# A helical minibinder against a NUDIX hydrolase

A tryptophan on one of the target's helices presents its broad indole ring at this site, beside strands and a loop bearing leucines and prolines. The target is a NUDIX hydrolase from an Acidimicrobiales bacterium, possibly a single domain of it, and the binder was a 93-residue miniprotein. All structures and binding outcomes here were predicted by computer, and none was measured.

Target sequence: MDRAAGGVVCHDGAVLVVHRPRYDDWSLPKGHLNRGESWEEAALREVREETGVRCAITSAPYPVSYLIASGVPKLVLFYAMAPTKVPKRLAGDPSEVDEVAWWDIADAVRALSYETEREACAALTISHLRRRSSAAS

Starting binder: RKRRRDEDDDEEFRREIRERLERLIRRFEEPTEGDDDDDFSIEDFVVLFEYQFLIRMDELSQGGEGADLAQEWKELFKLALELMRRRWARRVQ

In silico complex, binder last:
């Protein structure tokens, strides 16, 4: 089984997304676990490497699964995250990612390239939306 | 015709997980201020996911009448996920 971890990074009603030129897709930042790395460590490292954003985890993990092109099953654990500092310039690892962007939550839930990632985004941003709504109500 | 040993081990594992989850649910409804011995870790969750996924793939490849077993694993997985979410939320409070 292939194992990866990533983040749904939320800031000011937007979610951090990456474009991968190899697949021509828009996806959540994620990557494989290194040897000896915890799931949370891998999630934070991959977000930092692919987007340049340092974060703190704010949720329990949300699992997604699918078959990759080779037929191998893959499990990805996504965590909700908040930036500890928002950089002025977003910069990804150019070996895999050529664009990093903030999309409004509604746009990410609708337009991320993979249904499993749209679902993860929706699940992990509901508490952020409710916290903001509850403060206004 | 009796199935292989792996099916017997899988049934025992499923029973153990259900009993463990049911204990954790009962304890959650009477919350204590500290979690002691019977925790449900991320690795336990990953193992349950692997069983759910492999069982579903095997049953789909064999023509699908095993929907009840696949559904039972799916329900156990959802319950485990909910427990992890609730425990995390309580630690944040």
């Amino acid at each position: 089984m292939d194992r990866a971890a990533g983040g749904v990074v939320c800031h000011d009603g937007a979610v951090l997304v990456v474009h991968r030129p190899r697949y021509d897709d828009w996806s959540l930042p994620k990557g494989h676990l290194n040897r000896g790395e915890s799931w949370e460590e891998a999630a934070l490292r991959e977000v930092r490497e692919e987007t340049g954003v340092r974060c703190a985890i704010t949720s329990a993990p949300y699992p997604v699964s699918y078959l990759i092109a080779s037929g191998v099953p893959k499990l990805v654990l996504f965590y909700a995250m908040a930036p500890t500092k928002v950089p002025k310039r977003l910069a990804g690892d150019p070996s895999e990612v050529d664009e990093v962007a903030w999309w409004d939550i509604a746009d990410a839930v609708r337009a991320l390239s993979y249904e499993t990632e749209r679902e993860a985004c929706a699940a992990l941003t509901i508490s952020h939306l409710r916290r903001r709504s509850s403060a206004a109500s | 015709r009796k199935r292989r040993r792996d099916e017997d081990d899988d049934e025992e594992f499923r029973r153990e997980i259900r009993e463990r989850l049911e204990r954790l649910i009962r304890r959650f409804e009477e919350p204590t201020e500290g979690d002691d011995d019977d925790d449900f870790s991320i690795e336990d969750f990953v193992v349950l996911f692997e069983y759910q996924f492999l069982i579903r793939m095997d049953e789909l490849s064999q023509g699908g009448e095993g929907a009840d077993l696949a559904q039972e694993w799916k329900e156990l997985f959802k319950l485990a996920l909910e427990l992890m979410r609730r425990r995390w939320a309580r630690r944040v409070q």

The binder's second helix initially lay against target W39, R3, M1 and the neighbouring strands, while its third helix followed the target from T58 to P63. Edits were made to the binder, and each candidate was compared with the parent, the best design at that point.

## The second helix, along W39 and the strands

I42→K with E43→S gave a predicted loss. In the parent, binder I42 rested on target W39, while E43 hydrogen-bonded to that tryptophan and formed a salt bridge with target R3. The candidate could not be placed reliably. A charge beside the indole, or a serine too short to reach R3, could have been responsible.

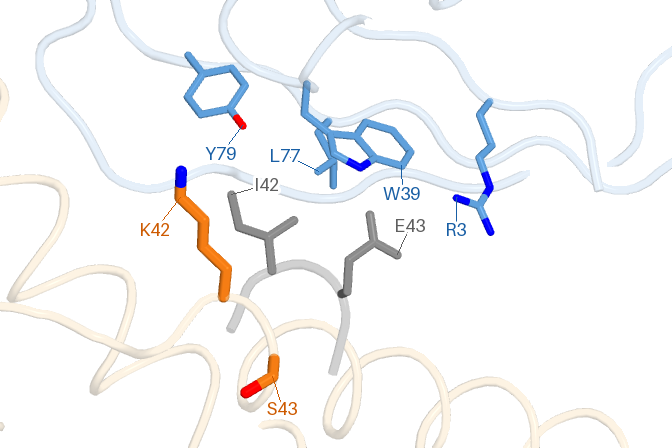
I42→K and E43→S overlaid on the parent's pose near target R3, W39, L77 and Y79, with old side chains gray, new ones orange and target residues blue. Each close-up shows one of several predicted models, with close polar atoms joined by dashes; only those that persist from model to model count as bonds in the text.

E43→L with F45→M was predicted to be deleterious, and the binder's position became uncertain. Leucine could offer neither of the glutamate's polar bonds, and flexible methionine replaced a ring that had lain on target P63. Aromatic faces pack well against proline, so either edit might have mattered.

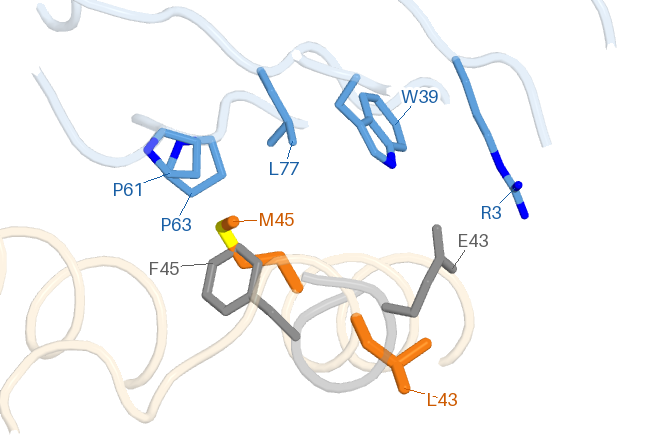
F45→M and E43→L with target R3, W39, P61, P63 and L77.

The candidate carrying F45→Y and F53→M was less likely to bind, by the model. No dependable arrangement emerged. Tyrosine brought a hydroxyl to the nonpolar contact with target P63, and methionine removed the ring that had covered target L67 and P73.

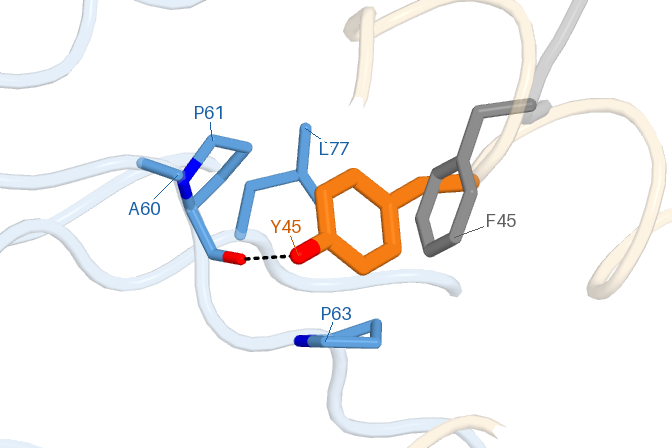
F45→Y beside target A60, P61, P63 and L77.

E50→F with R85→I was predicted to impair binding. Binder E50 had lain against target M1 and paired with R3, whereas R85 only grazed target A60. Losing the acid seemed the likelier cause, though the pairing of edits and an unresolved pose left this open.

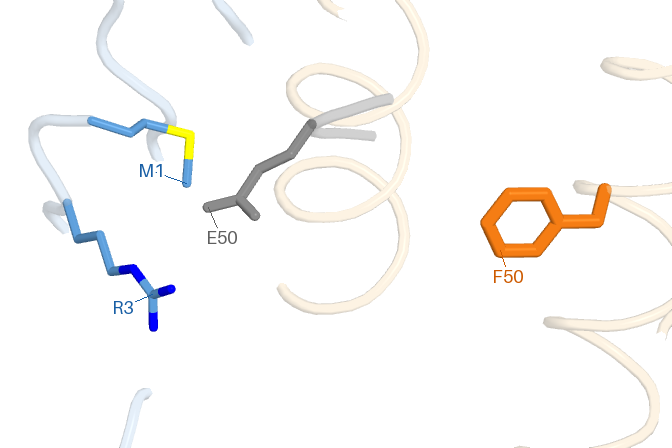
E50→F overlaid on the parent's pose, with target M1 and R3.

## The third helix and the loop from T58 to P63

W88→F produced a large predicted gain and became the parent. The tryptophan had packed against target T58, S59 and A60. Phenylalanine kept those contacts and also reached I57, suggesting that the smaller ring settled more comfortably against the loop.

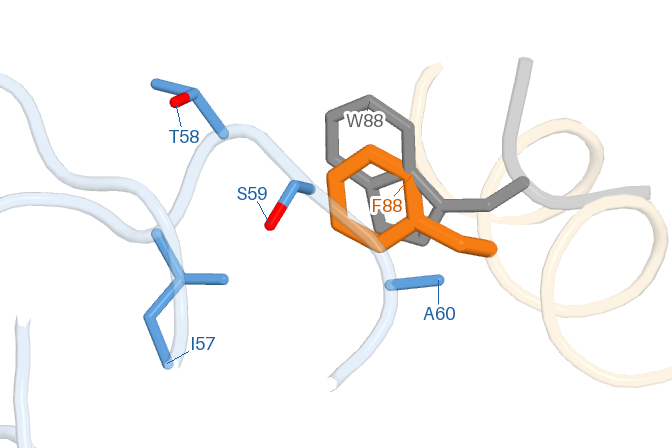
W88→F against target I57, T58, S59 and A60.

M84→S was predicted to be strongly deleterious. Methionine had covered target P61, and with serine the model found no convincing complex. This parent apparently depended on that nonpolar contact.

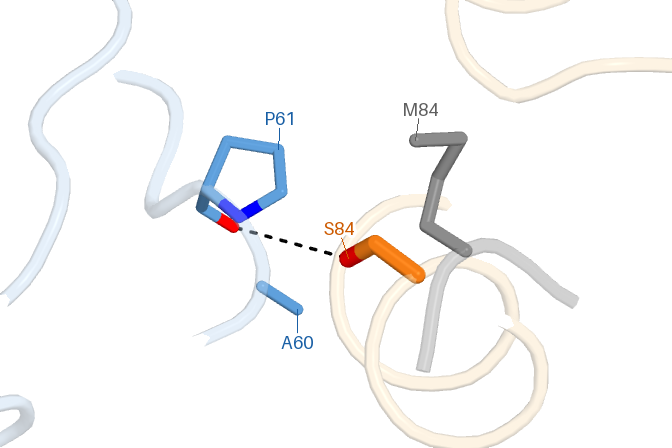
M84→S near target A60 and P61.

I42→L together with R91→Q brought a large predicted loss. Isoleucine had touched both W39 and L77 of the target, but leucine kept only W39. Neutral glutamine also gave up the salt bridge from binder R91 to target E40. Their separate costs could not be distinguished.

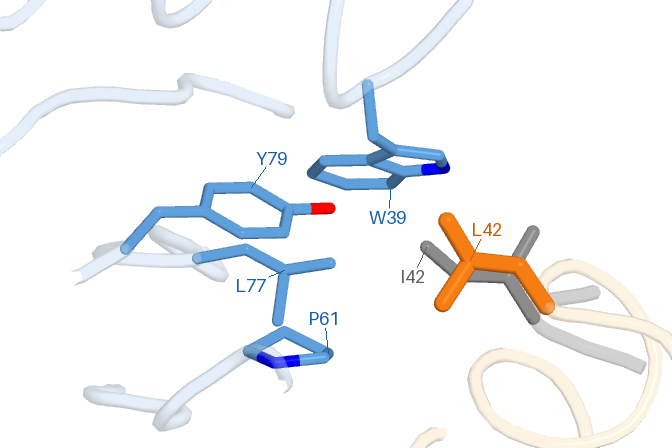
I42→L among target W39, P61, L77 and Y79.

E29→R with L81→M was predicted to improve binding, and both edits were carried forward. Binder position 29, on the first helix, had no lasting target contact in either form. Leucine 81 had by now only brushed target P63, whereas the longer methionine packed against it. That closer fit was a plausible explanation, although it was not tested alone.

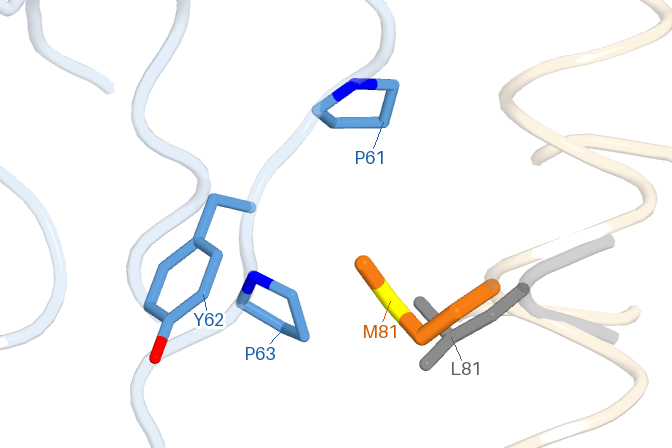
L81→M beside target P61, Y62 and P63.

## The hydrophobic face around L75 and P63

Combining I42→P, E43→D and F49→I led to a predicted loss. Proline kept target W39 but lost L77, and aspartate made a hydrogen bond to W39 that this parent's E43 had lacked. At binder position 49, isoleucine retained target L75 and exchanged P63 for M1 and S65. Binder V46 also lost L75, and E50 lost M1, so the new contacts apparently did not make up for looser packing along the helix.

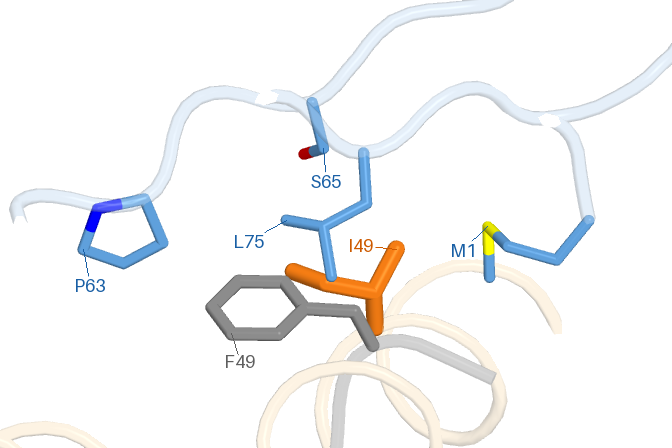
F49→I with target M1, P63, S65 and L75.

V46→A with E50→L was far less likely to bind, by the model, and had no well-defined placement. Valine had packed against target W39 and L75, where alanine would probably leave a gap. Leucine at 50 could not reproduce the glutamate's salt bridge to target R3.

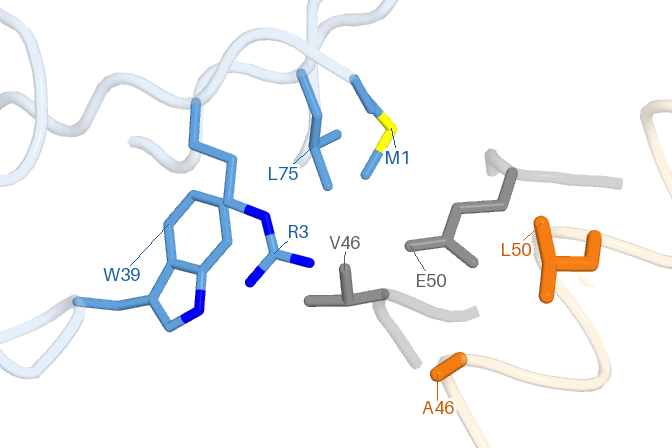
E50→L and V46→A overlaid on the parent's pose, with target M1, R3, W39 and L75.

F77→L with R91→D was predicted to be neutral, and the parent was retained. Leucine lost the ring's contact with target P63, and aspartate lost the salt bridge to target E40. The contacts did not explain this tolerance, but neither interaction appeared essential in this parent.

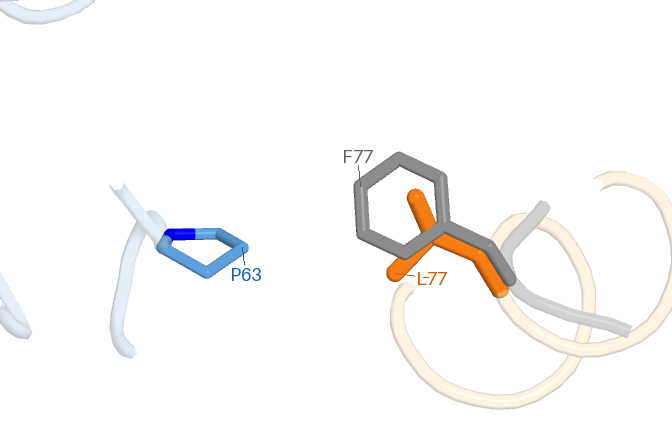
F77→L next to target P63.

## The rim near S65 and P61

A predicted gain followed from P31→I, Q52→K and M84→S, which together formed the next parent. Binder position 31 stayed clear of the target. Lysine 52 only skimmed target S65, where glutamine had made a hydrogen bond, and serine 84 only skimmed A60 and P61. Meanwhile binder I42 picked up target P61, and V46 lost L75.

These contacts offered no clear reason for the gain. M84→S alone had carried a large predicted cost in an earlier parent, so its effect seemed to depend on its surroundings. Perhaps I42 now supplied the cover for P61.

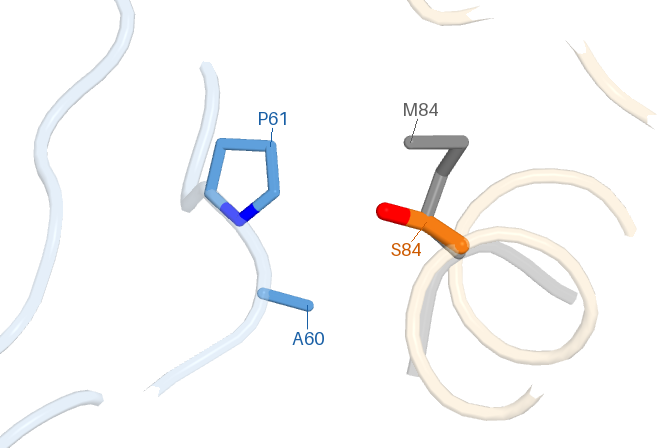
M84→S with target A60 and P61.

L54→A left predicted binding about the same and was not kept. Neither side chain at this second-helix position engaged the target consistently. Binder K52 gained a hydrogen bond to target S65, with no evident benefit.

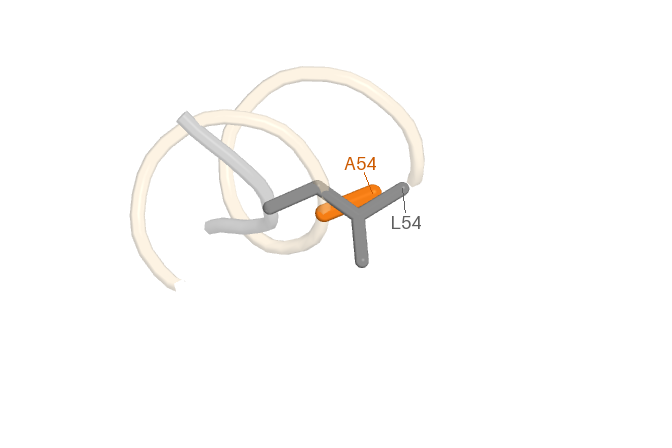
L54→A, with no target residue close enough to be drawn.

## Around W39, E40 and M1

I42→P with R85→A was predicted to be beneficial, and this candidate replaced the parent. Proline stayed on target W39 while releasing P61, and alanine 85 grazed A60 as arginine had. Binder V46 regained target L75, and R87 formed a salt bridge with target E40. A compact proline may have let the helices reseat, but it had also appeared in a candidate with a predicted loss, so it could not be credited alone.

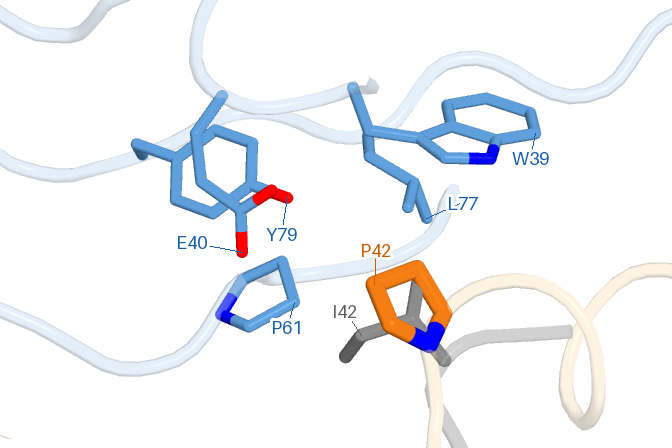
I42→P among target W39, E40, P61, L77 and Y79.

P42→F was predicted to impair binding severely. Proline had fitted against target W39, whereas the phenylalanine variant had no trustworthy pose. Since this was the only edit, the result suggested too little room for a large ring, or a need for proline's backbone constraint in this parent.

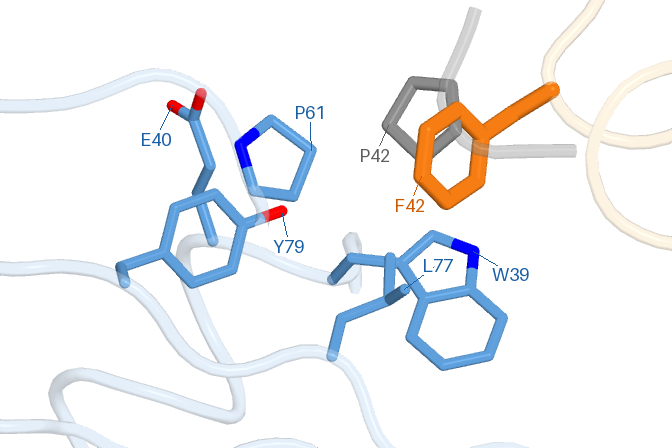
P42→F among target W39, E40, P61, L77 and Y79.

P42→K, F45→L and F88→Q together caused a large predicted loss. The parent's residues had packed, respectively, on target W39, on P63 and L77, and on the loop from T58 to A60. With two rings removed and a charge introduced, the model could not settle on a complex, and no single edit could be blamed.

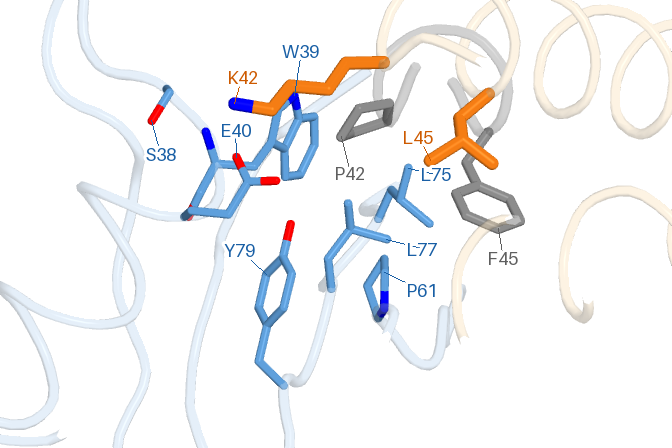
F45→L and P42→K overlaid on the parent's pose, with target residues including W39, E40, P61, L75 and L77.

D38→A with E50→A was predicted to be highly deleterious, leaving the binding geometry undetermined. Binder D38, in a loop, had no persistent target contact, and E50 lay against target M1 without its earlier salt bridge. Lost packing on M1 or reduced negative charge near R3 may have contributed, as may a change in the binder's loop.

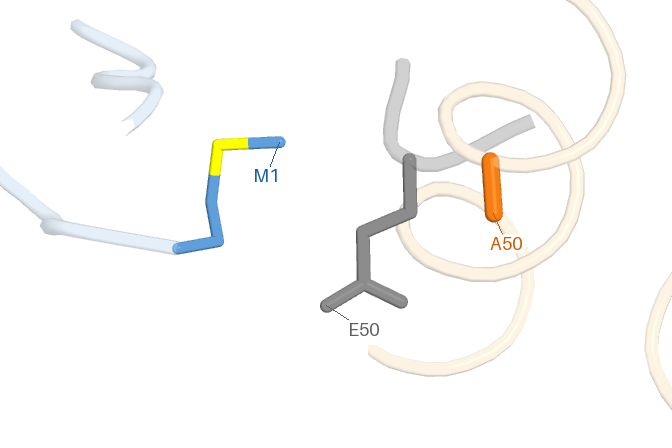
E50→A overlaid on the parent's pose, beside target M1.

## The resulting complex

The best design was the candidate that added I42→P and R85→A, and it also carried E29→R, P31→I, Q52→K, L81→M, M84→S and W88→F. It showed a large predicted gain over the start, with a confidently modelled interface.

Final binder: RKRRRDEDDDEEFRREIRERLERLIRRFREITEGDDDDDFSPEDFVVLFEYKFLIRMDELSQGGEGADLAQEWKELFKLAMELSARRFARRVQ

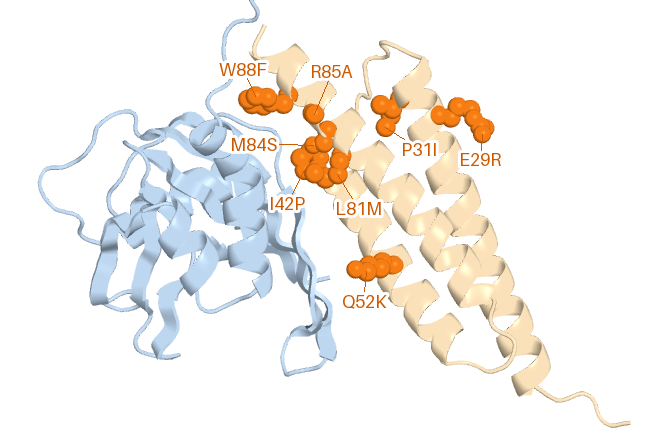
The whole final complex, with the target pale blue, the binder pale orange and side chains that differ from the start as orange spheres.

## What this target wants from a binder

The predictions favor a continuous nonpolar face on the second helix. In the final model, binder P42 and V46 met target W39, with V46 also reaching M1, R3 and L75. Binder F45 covered P63 and L77, F49 covered P63, S65 and L75, and F53 reached M1, S65 to L67 and P73. Position 42 suited a compact nonpolar residue, proline or isoleucine depending on context, while phenylalanine there was strongly disfavored and lysine appeared only in predicted losses.

On the third helix, the clearest preference was for phenylalanine over tryptophan at 88, against the target's T58 to A60 loop. Binder M81 and F77 added packing on P63, though F77 appeared replaceable. Shrinking position 84 was tolerated only alongside other changes.

At the edges, the predictions favor glutamates at binder positions 43 and 50, near target R3, W39 and M1, and the final design placed R87 opposite target E40. Every candidate that replaced E43, E50, V46 or one of the second helix's interface phenylalanines showed a predicted loss. Those edits always came with others, so the evidence favors preserving that face as a whole without establishing each residue's share.